Biochemist: The target is a putative membrane protein from Solirubrobacter.

Target sequence: MNTLTVWRFPRPDGAEAAIAPLARTVGGIDDAALVAWPPDRQTPTTRELGTLNGPGRLWHGFWGMFLGLIFLTPLAGPSFGAAAGAVAGSLADFGVADDFVKRVRESVTPGTSALFVLSGRAAAVHVAEGLHGLAVEALRSELSPEQERHLRDALADR

Starting minibinder: MDDKEVRAIERVYRAALRLGYTPKQALALAFDTAAYIGNIDLDPDVFDDGKTDEEIVRLAEEYYEEYREWLNQ

Modelled complex:
């Protein structure tokens, strides 16, 4: 069973600074993304990170869509209409419920940064050890094998 | 994201739709635009009102390629 965890840093540059040390010390990350939120911006900057050492297991473009639905739709939602609603509904089917999105938005705020990490439970423990004293585990979502498959297939080919 | 960035993202989305992209493809292009505006420090005004839909989408796709190169550094 794979886990999607969100690690929140108290500074906008904290998550970026943690990437290289984690890449050197932690194996077993399936995919990851960075969120960095300077305090004077209405939305964060986002970037896919792969496994930190190579290509991620999620398809190219997944993080852009996923993080855009979380952080950009509140500001431009009417402009994206039914398309954003349909794609957001697909995320709920994959075990990323409205409660998860709400809690992410409440935790990752201006002046902070975050790492989103898809991994198994063992790798999640190693990430926690690597981030001790630097970040807090803001959220965790456990994915069933079916939900993991749907997440990996979401928006595939397209 | 300030008003300029939001307008740029909206402009990209709507331009893509008018050119026949699916709503999902148009969202993807718009969200990719948001990502590279912040990561490669792009001025959102490059997506201003003086451009056609075709120019807007072509520009968005070209900057996405630049962003992909940046990610691989």
């Amino acid at each position: 069973m794979n886990t999607l965890t969100v690690w929140r840093f108290p500074r906008p540059d904290g998550a970026e600074a943690a990437i290289a040390p984690l890449a050197r010390t932690v194996g077993g990350i399936d995919d990851a993304a960075l969120v960095a939120w300077p305090p004077d911006r209405q939305t964060p900057t986002t970037r896919e990170l792969g496994t930190l050492n190579g290509p991620g297991r999620l398809w190219h473009g997944f993080w852009g869509m996923f993080l855009g639905l979380i952080f950009l739709t509140p500001l431009a939602g009417p402009s994206f209409g039914a398309a954003a609603g349909a794609v957001a509904g697909s995320l709920a089917d994959f075990g990323v419920a409205d409660d998860f999105v709400k809690r992410v938005r409440e935790s990752v705020t201006p002046g902070t940064s975050a790492l989103f990490v898809l991994s198994g439970r063992a790798a999640a423990v190693h990430v926690a050890e690597g981030l001790h004293g630097l970040a807090v585990e803001a959220l965790r979502s456990e994915l069933s094998p079916e939900q993991e498959r749907h997440l990996r297939d979401a928006l595939a080919d397209r | 994201m300030d008003d300029k960035e939001v307008r740029a993202i909206e402009r990209v989305y709507r331009a893509a739709l008018r050119l026949g992209y699916t709503p999902k493809q148009a969202l993807a292009l718009a969200f990719d635009t948001a990502a590279y505006i912040g990561n490669i420090d792009l001025d959102p005004d490059v997506f201003d009102d003086g451009k056609t839909d075709e120019e807007i989408v072509r520009l968005a796709e070209e900057y996405y390629e630049e962003y992909r190169e940046w990610l691989n550094q």

Structural biologist: All the structures and shifts in binding here are computed, with no measurement to confirm them.

Biochemist: What happens when the binder takes R to T at position 14 and F to Y at position 31?

Structural biologist: Predicted binding is greatly reduced, and the starting design remains the template. The binder's F31, on helix 2, sits among target M65, G68, L69, L72 and F80, while its R14 only grazes target S79. The variant has no reliable pose. Burying a hydroxyl in that nonpolar patch may be costly, but the two changes are not separated.

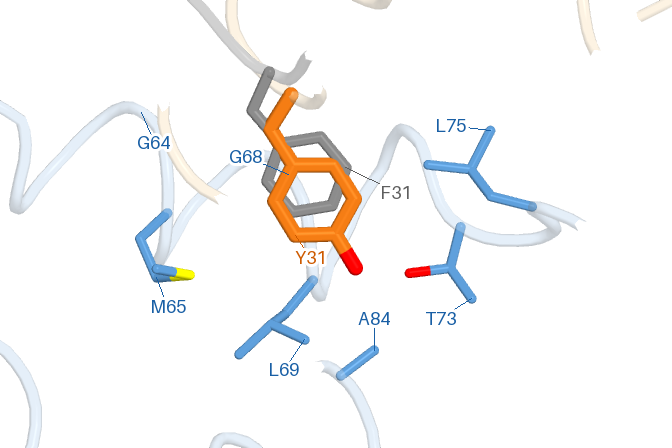
F to Y at position 31, with the old side chain gray, the new one orange and target residues, including M65, G68 and L69, blue. Dashes in these pictures mark polar contacts in a single prediction; some don't hold up in repeat predictions, and the text doesn't count them.

Biochemist: What about A to L at position 35?

Structural biologist: It is expected to help, and this variant becomes the template. The alanine on helix 2 hardly reaches target T46, whereas leucine rests against T46, R47, W63 and G64. In this setting, the larger side chain seems to fill spare room. Nearby, the binder's N39 moves its hydrogen bond from the backbone of target T46 to that of E48.

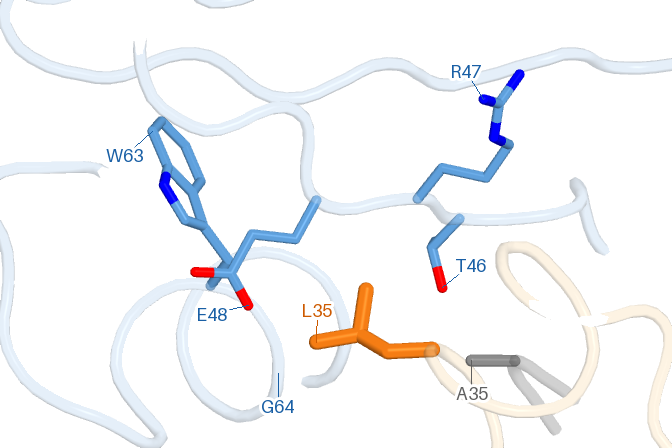
A to L at position 35, with target T46, R47, W63 and G64.

Biochemist: And E to L at position 5 with R to E at position 58?

Structural biologist: The pair underperforms the template in silico. Neither original residue holds a steady contact there. The new leucine on helix 1 meets target T43, while position 58 on helix 3 stays unengaged. The binder's M1 loses its backbone hydrogen bond with target T43 and its contact with L72, which may outweigh what leucine adds.

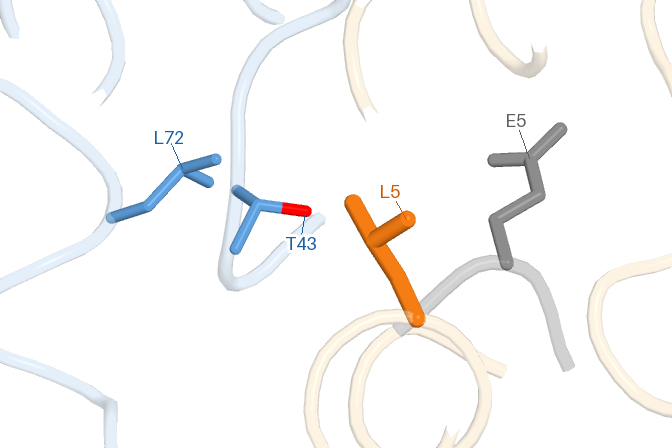
E to L at position 5, with target T43 and L72.

Biochemist: What does E to L at position 5 do alone?

Structural biologist: It gives a large predicted loss. Again leucine meets target T43, and the binder's M1 loses the same contacts. Glutamate forms a salt bridge with target R41 in the starting design, so its charge may suit this area even without a steady pairing. The contacts do not explain why this fares worse than the double change.

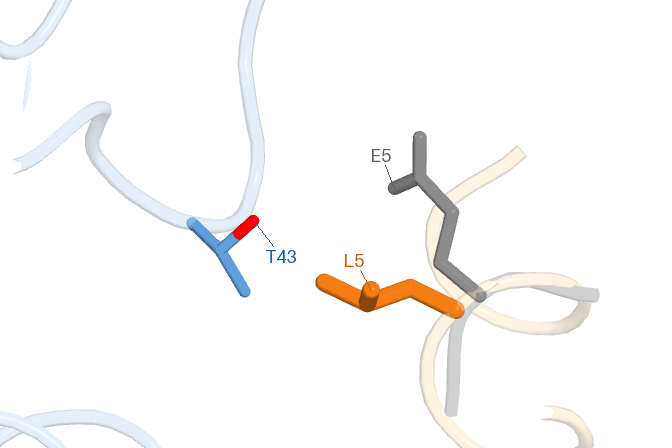
E to L at position 5 beside target T43, with the old binder laid onto the new pose.

Biochemist: How about Y to A at position 13 and N to Y at position 39?

Structural biologist: That is expected to hurt badly, and the variant cannot be placed with confidence. In the template, Y13 on helix 1 lies against target S79 and F80, and N39 on helix 2 contacts target R47 and bonds to the E48 backbone. Alanine removes an aromatic surface, and tyrosine may be too long to replace asparagine. Either could be responsible.

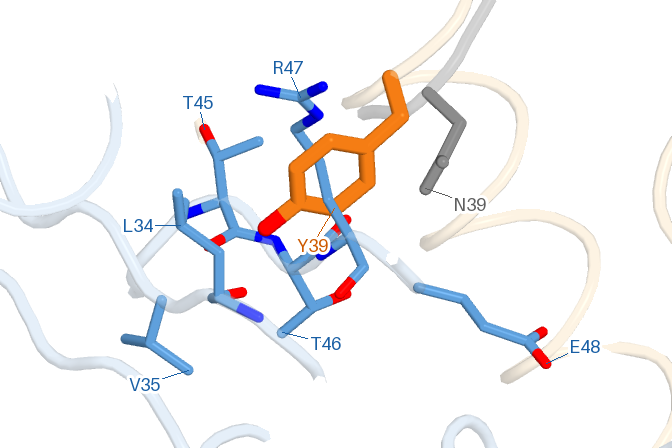
N to Y at position 39, laid onto the template's pose, with target T45, T46, R47 and E48.

Biochemist: What follows from L to E at position 27 and N to E at position 72?

Structural biologist: Predicted binding is sharply reduced, with no dependable pose. The binder's L27, on helix 2, nestles among target M65, F80, A83 and A84, while its N72 just brushes target P55. I suspect the charge at position 27, since a carboxylate would give up water without finding a partner, but that change is not isolated.

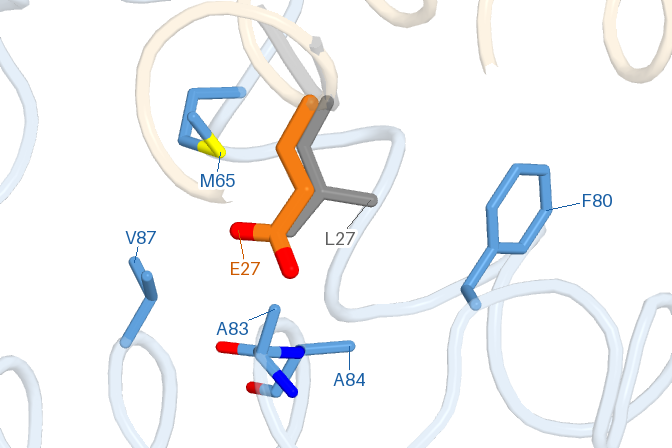
L to E at position 27, laid onto the template's pose, with target M65, F80, A83 and A84.

Biochemist: And K to R at position 24 with L to F at position 27?

Structural biologist: This variant underperforms by a wide margin in silico, and its placement is uncertain. The template's K24, on helix 2, touches target V87 and L155 and hydrogen bonds to the backbone of A154 and A156. The changes preserve charge and hydrophobicity, so shape may be the problem: arginine has a broader tip, and phenylalanine a rigid ring.

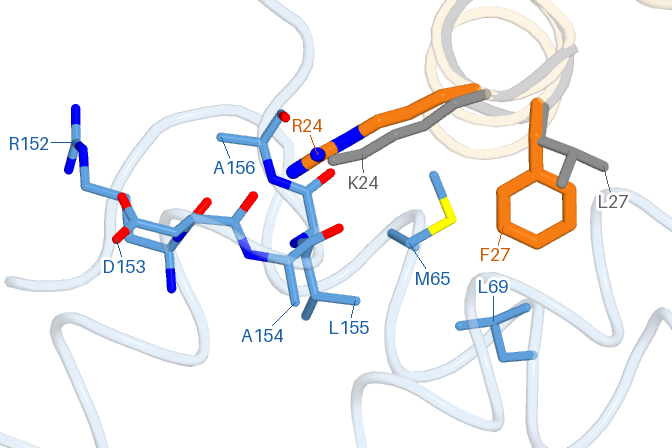
K to R at position 24 and L to F at position 27, laid onto the template's pose, with target M65, L69, A154 and L155.

Biochemist: What about P to F at position 23 with L to W at position 27?

Structural biologist: The predicted loss is large, and no clear pose emerges. The binder's P23, on helix 2, only skims target A83, so both rings add bulk around a patch that L27 already covers. Crowding is plausible, though each replacement of L27 comes with a second change that could share the blame.

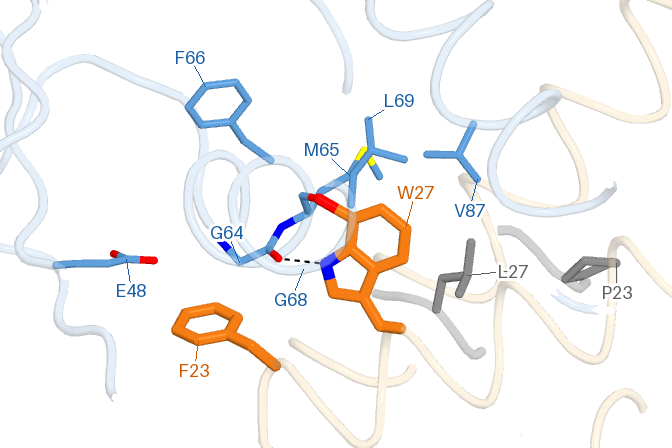
L to W at position 27 and P to F at position 23, with target M65, F66, L69 and V87.

Biochemist: How do P to S at position 23 and Y to E at position 36 fare?

Structural biologist: They are expected to hurt greatly, leaving no trustworthy pose. These helix 2 residues make only glancing contact in the template, with target A83 and H60 respectively, so the contacts do not explain it. An effect on the binder's own fold is possible.

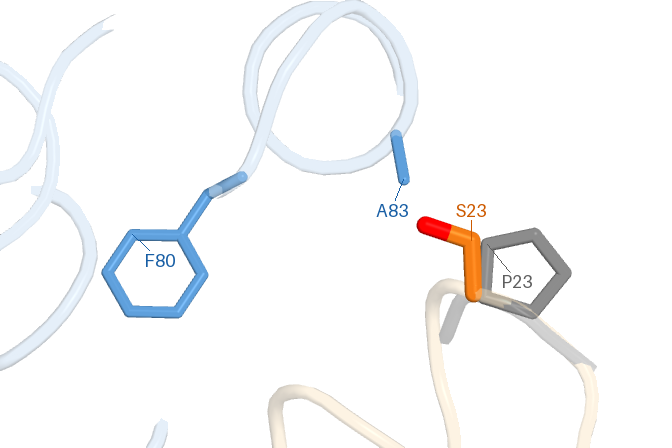
P to S at position 23, laid onto the template's pose, with target F80 and A83.

Biochemist: And Y to E at position 13 by itself?

Structural biologist: Predicted binding is strongly reduced, and the binder has no settled placement. Here the effect belongs to one position. Tyrosine offers a broad ring to target S79 and F80, and a charged glutamate is probably a poor cover for that phenylalanine.

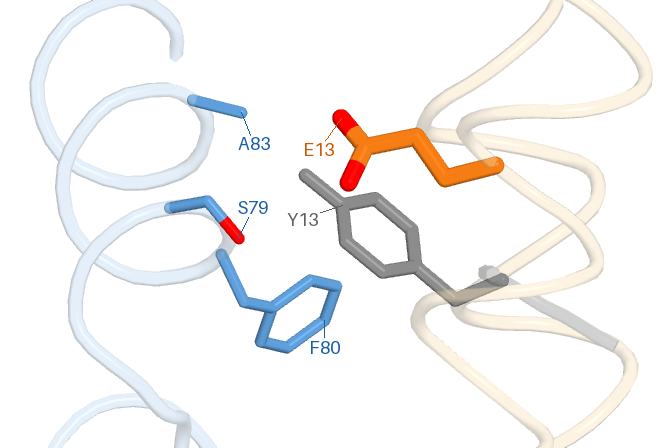
Y to E at position 13, with target S79, F80 and A83.

Biochemist: What comes of D to N at position 32 and L to Y at position 71?

Structural biologist: A large predicted loss. On helix 2, D32 hydrogen bonds to target H60, whereas asparagine merely grazes target G61 and G64. On helix 3, L71 leans on target E48, whereas tyrosine meets R47. The binder's N39 also loses its bond to the target backbone. The missing hydrogen bonds may matter, but neither change can be singled out.

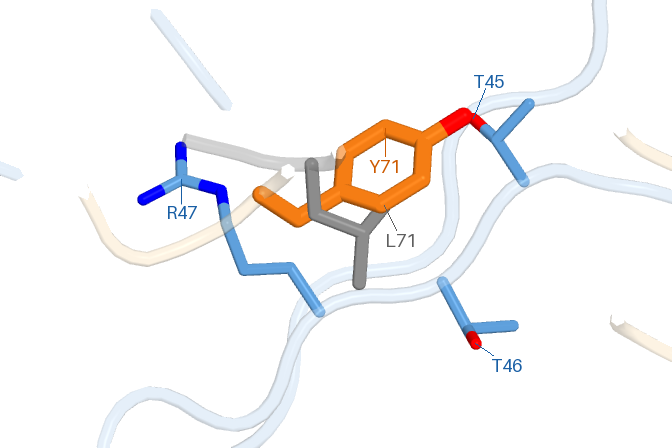
L to Y at position 71 near target T45, T46 and R47, with the old binder laid onto the new pose.

Biochemist: How about G to H at position 38 with N to D at position 39?

Structural biologist: The pair underperforms severely in silico, with no credible pose. The binder's G38, on helix 2, makes faint contact with the target strand at T45, T46 and R47. Histidine adds bulk there, and aspartate lacks the amide group that lets asparagine donate a hydrogen bond. Either might disturb the fit along that strand.

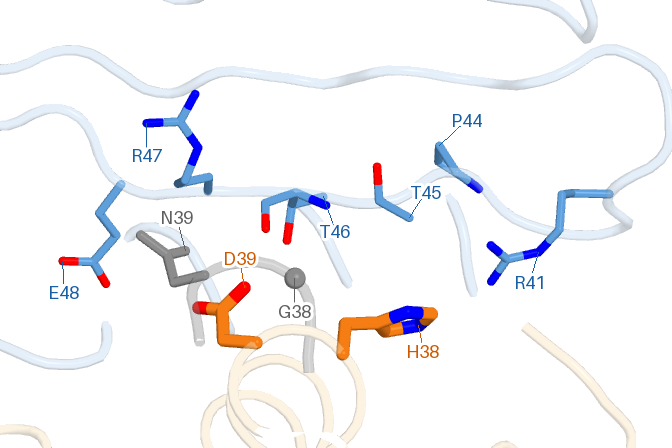
N to D at position 39 and G to H at position 38, with target T45, T46, R47 and E48.

Biochemist: And M to Y at position 1 with F to L at position 31?

Structural biologist: Predicted binding is reduced. Tyrosine at the binder's tip keeps the backbone bond with target T43 and the contact with L72, and adds contacts with P44 and T45 and hydrogen bonding to T46. Leucine keeps most of phenylalanine's partners but loses target L69. Thinner coverage of that patch may cost more than the tip gains, although the effects are not separated.

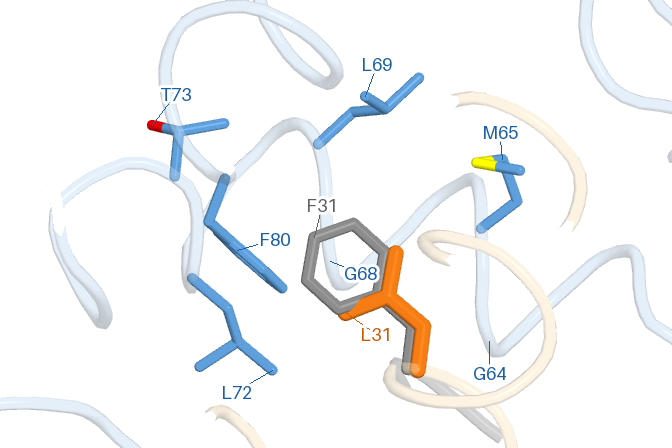
F to L at position 31, with target M65, G68, L69, L72 and F80.

Biochemist: What does L to S at position 71 do?

Structural biologist: It is expected to hurt a great deal. Leucine lies against target E48, while serine holds no lasting contact, and the binder's L35 also loses touch with target R47. Charged side chains have nonpolar stems, and leucine probably steadies this edge by covering one.

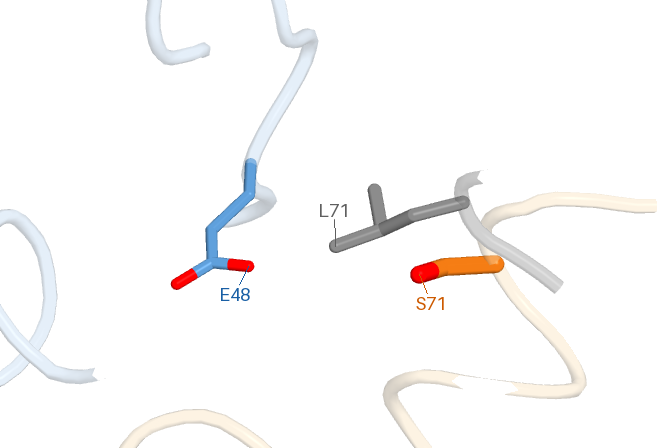
L to S at position 71, with target E48.

Biochemist: And R to E at position 58 alone?

Structural biologist: Predicted binding is essentially unchanged, so the template stays. Neither side chain at this helix 3 position engages the target steadily, which probably explains why reversing the charge is tolerated.

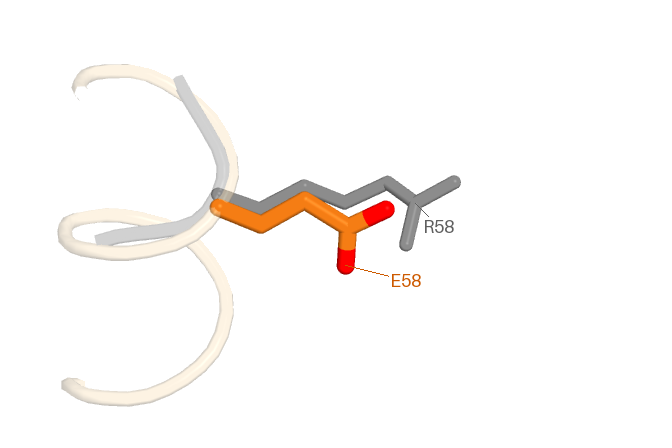
R to E at position 58, with no target residue close enough to be drawn.

Biochemist: What about L to A at position 35 with G to R at position 38?

Structural biologist: Predicted binding is improved, and both changes enter the template. Alanine gives up leucine's packing, but arginine reaches far beyond glycine, lying against target R41 and T45 and hydrogen bonding to T43 and T45. That puts two positive charges close together, perhaps offset by a new salt bridge from the binder's D2 to target R41. Position 35 is back to its starting residue, so the advance over the start belongs to arginine.

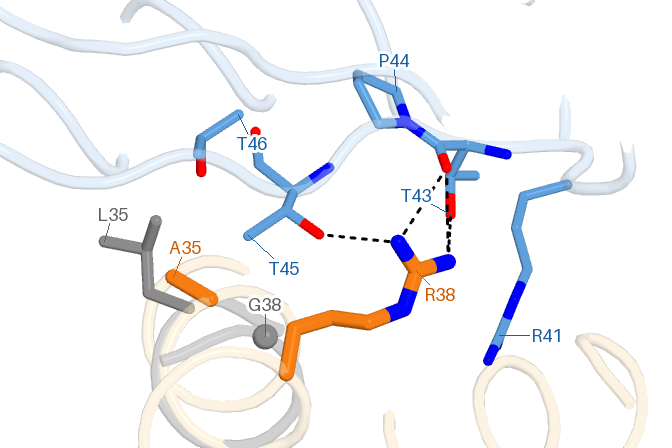
G to R at position 38 and L to A at position 35 near target R41, T43, T45 and T46, with the old binder laid onto the new pose.

Biochemist: What does A to L at position 35 do on this template?

Structural biologist: It brings a large predicted loss and is not kept. Alanine lightly touches target T46, and the leucine variant has no reliable pose. The same change is favored with glycine at position 38, so the two positions depend on each other. They lie about a helical turn apart, and leucine and arginine may compete for room or require different seating against the target strand.

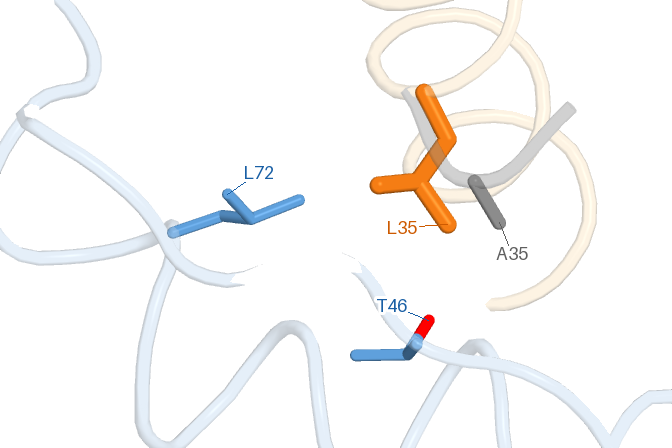
A to L at position 35, with target T46 and L72.

Biochemist: Which design ranks best overall?

Structural biologist: The one that differs from the start only by G to R at position 38. It far outperforms the start in silico, with a confidently modelled interface.

Its sequence: MDDKEVRAIERVYRAALRLGYTPKQALALAFDTAAYIRNIDLDPDVFDDGKTDEEIVRLAEEYYEEYREWLNQ

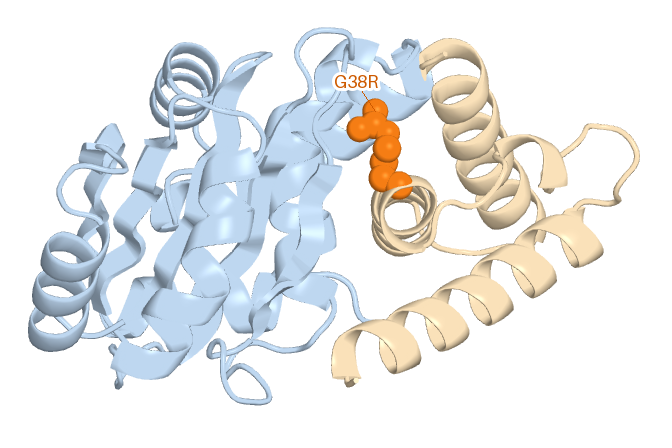
The whole final complex, with the target pale blue, the binder pale orange and G to R at position 38 shown as orange spheres.

Biochemist: So what does this target want from a binder?

Structural biologist: The predictions favor a nonpolar center, with the binder's L27 and F31 covering the target helices around M65, L69 and F80, and its aromatic Y13 also resting on target F80. Beside that, they favor hydrogen bonding side chains, the binder's R38 and N39, along the target from T43 to T46. The binder's acidic D2 and E5 pair with target R41, while its R68 pairs with target E48 and its L71 gives R47 and E48 a hydrophobic surface.

They argue against glutamate at position 13, leucine at 5 and serine at 71. Less directly, from paired changes, they discourage charge or extra bulk at 27 and replacing F31 or N39. With arginine at 38, they favor keeping position 35 small, since two changes that each give a predicted gain can give a loss together.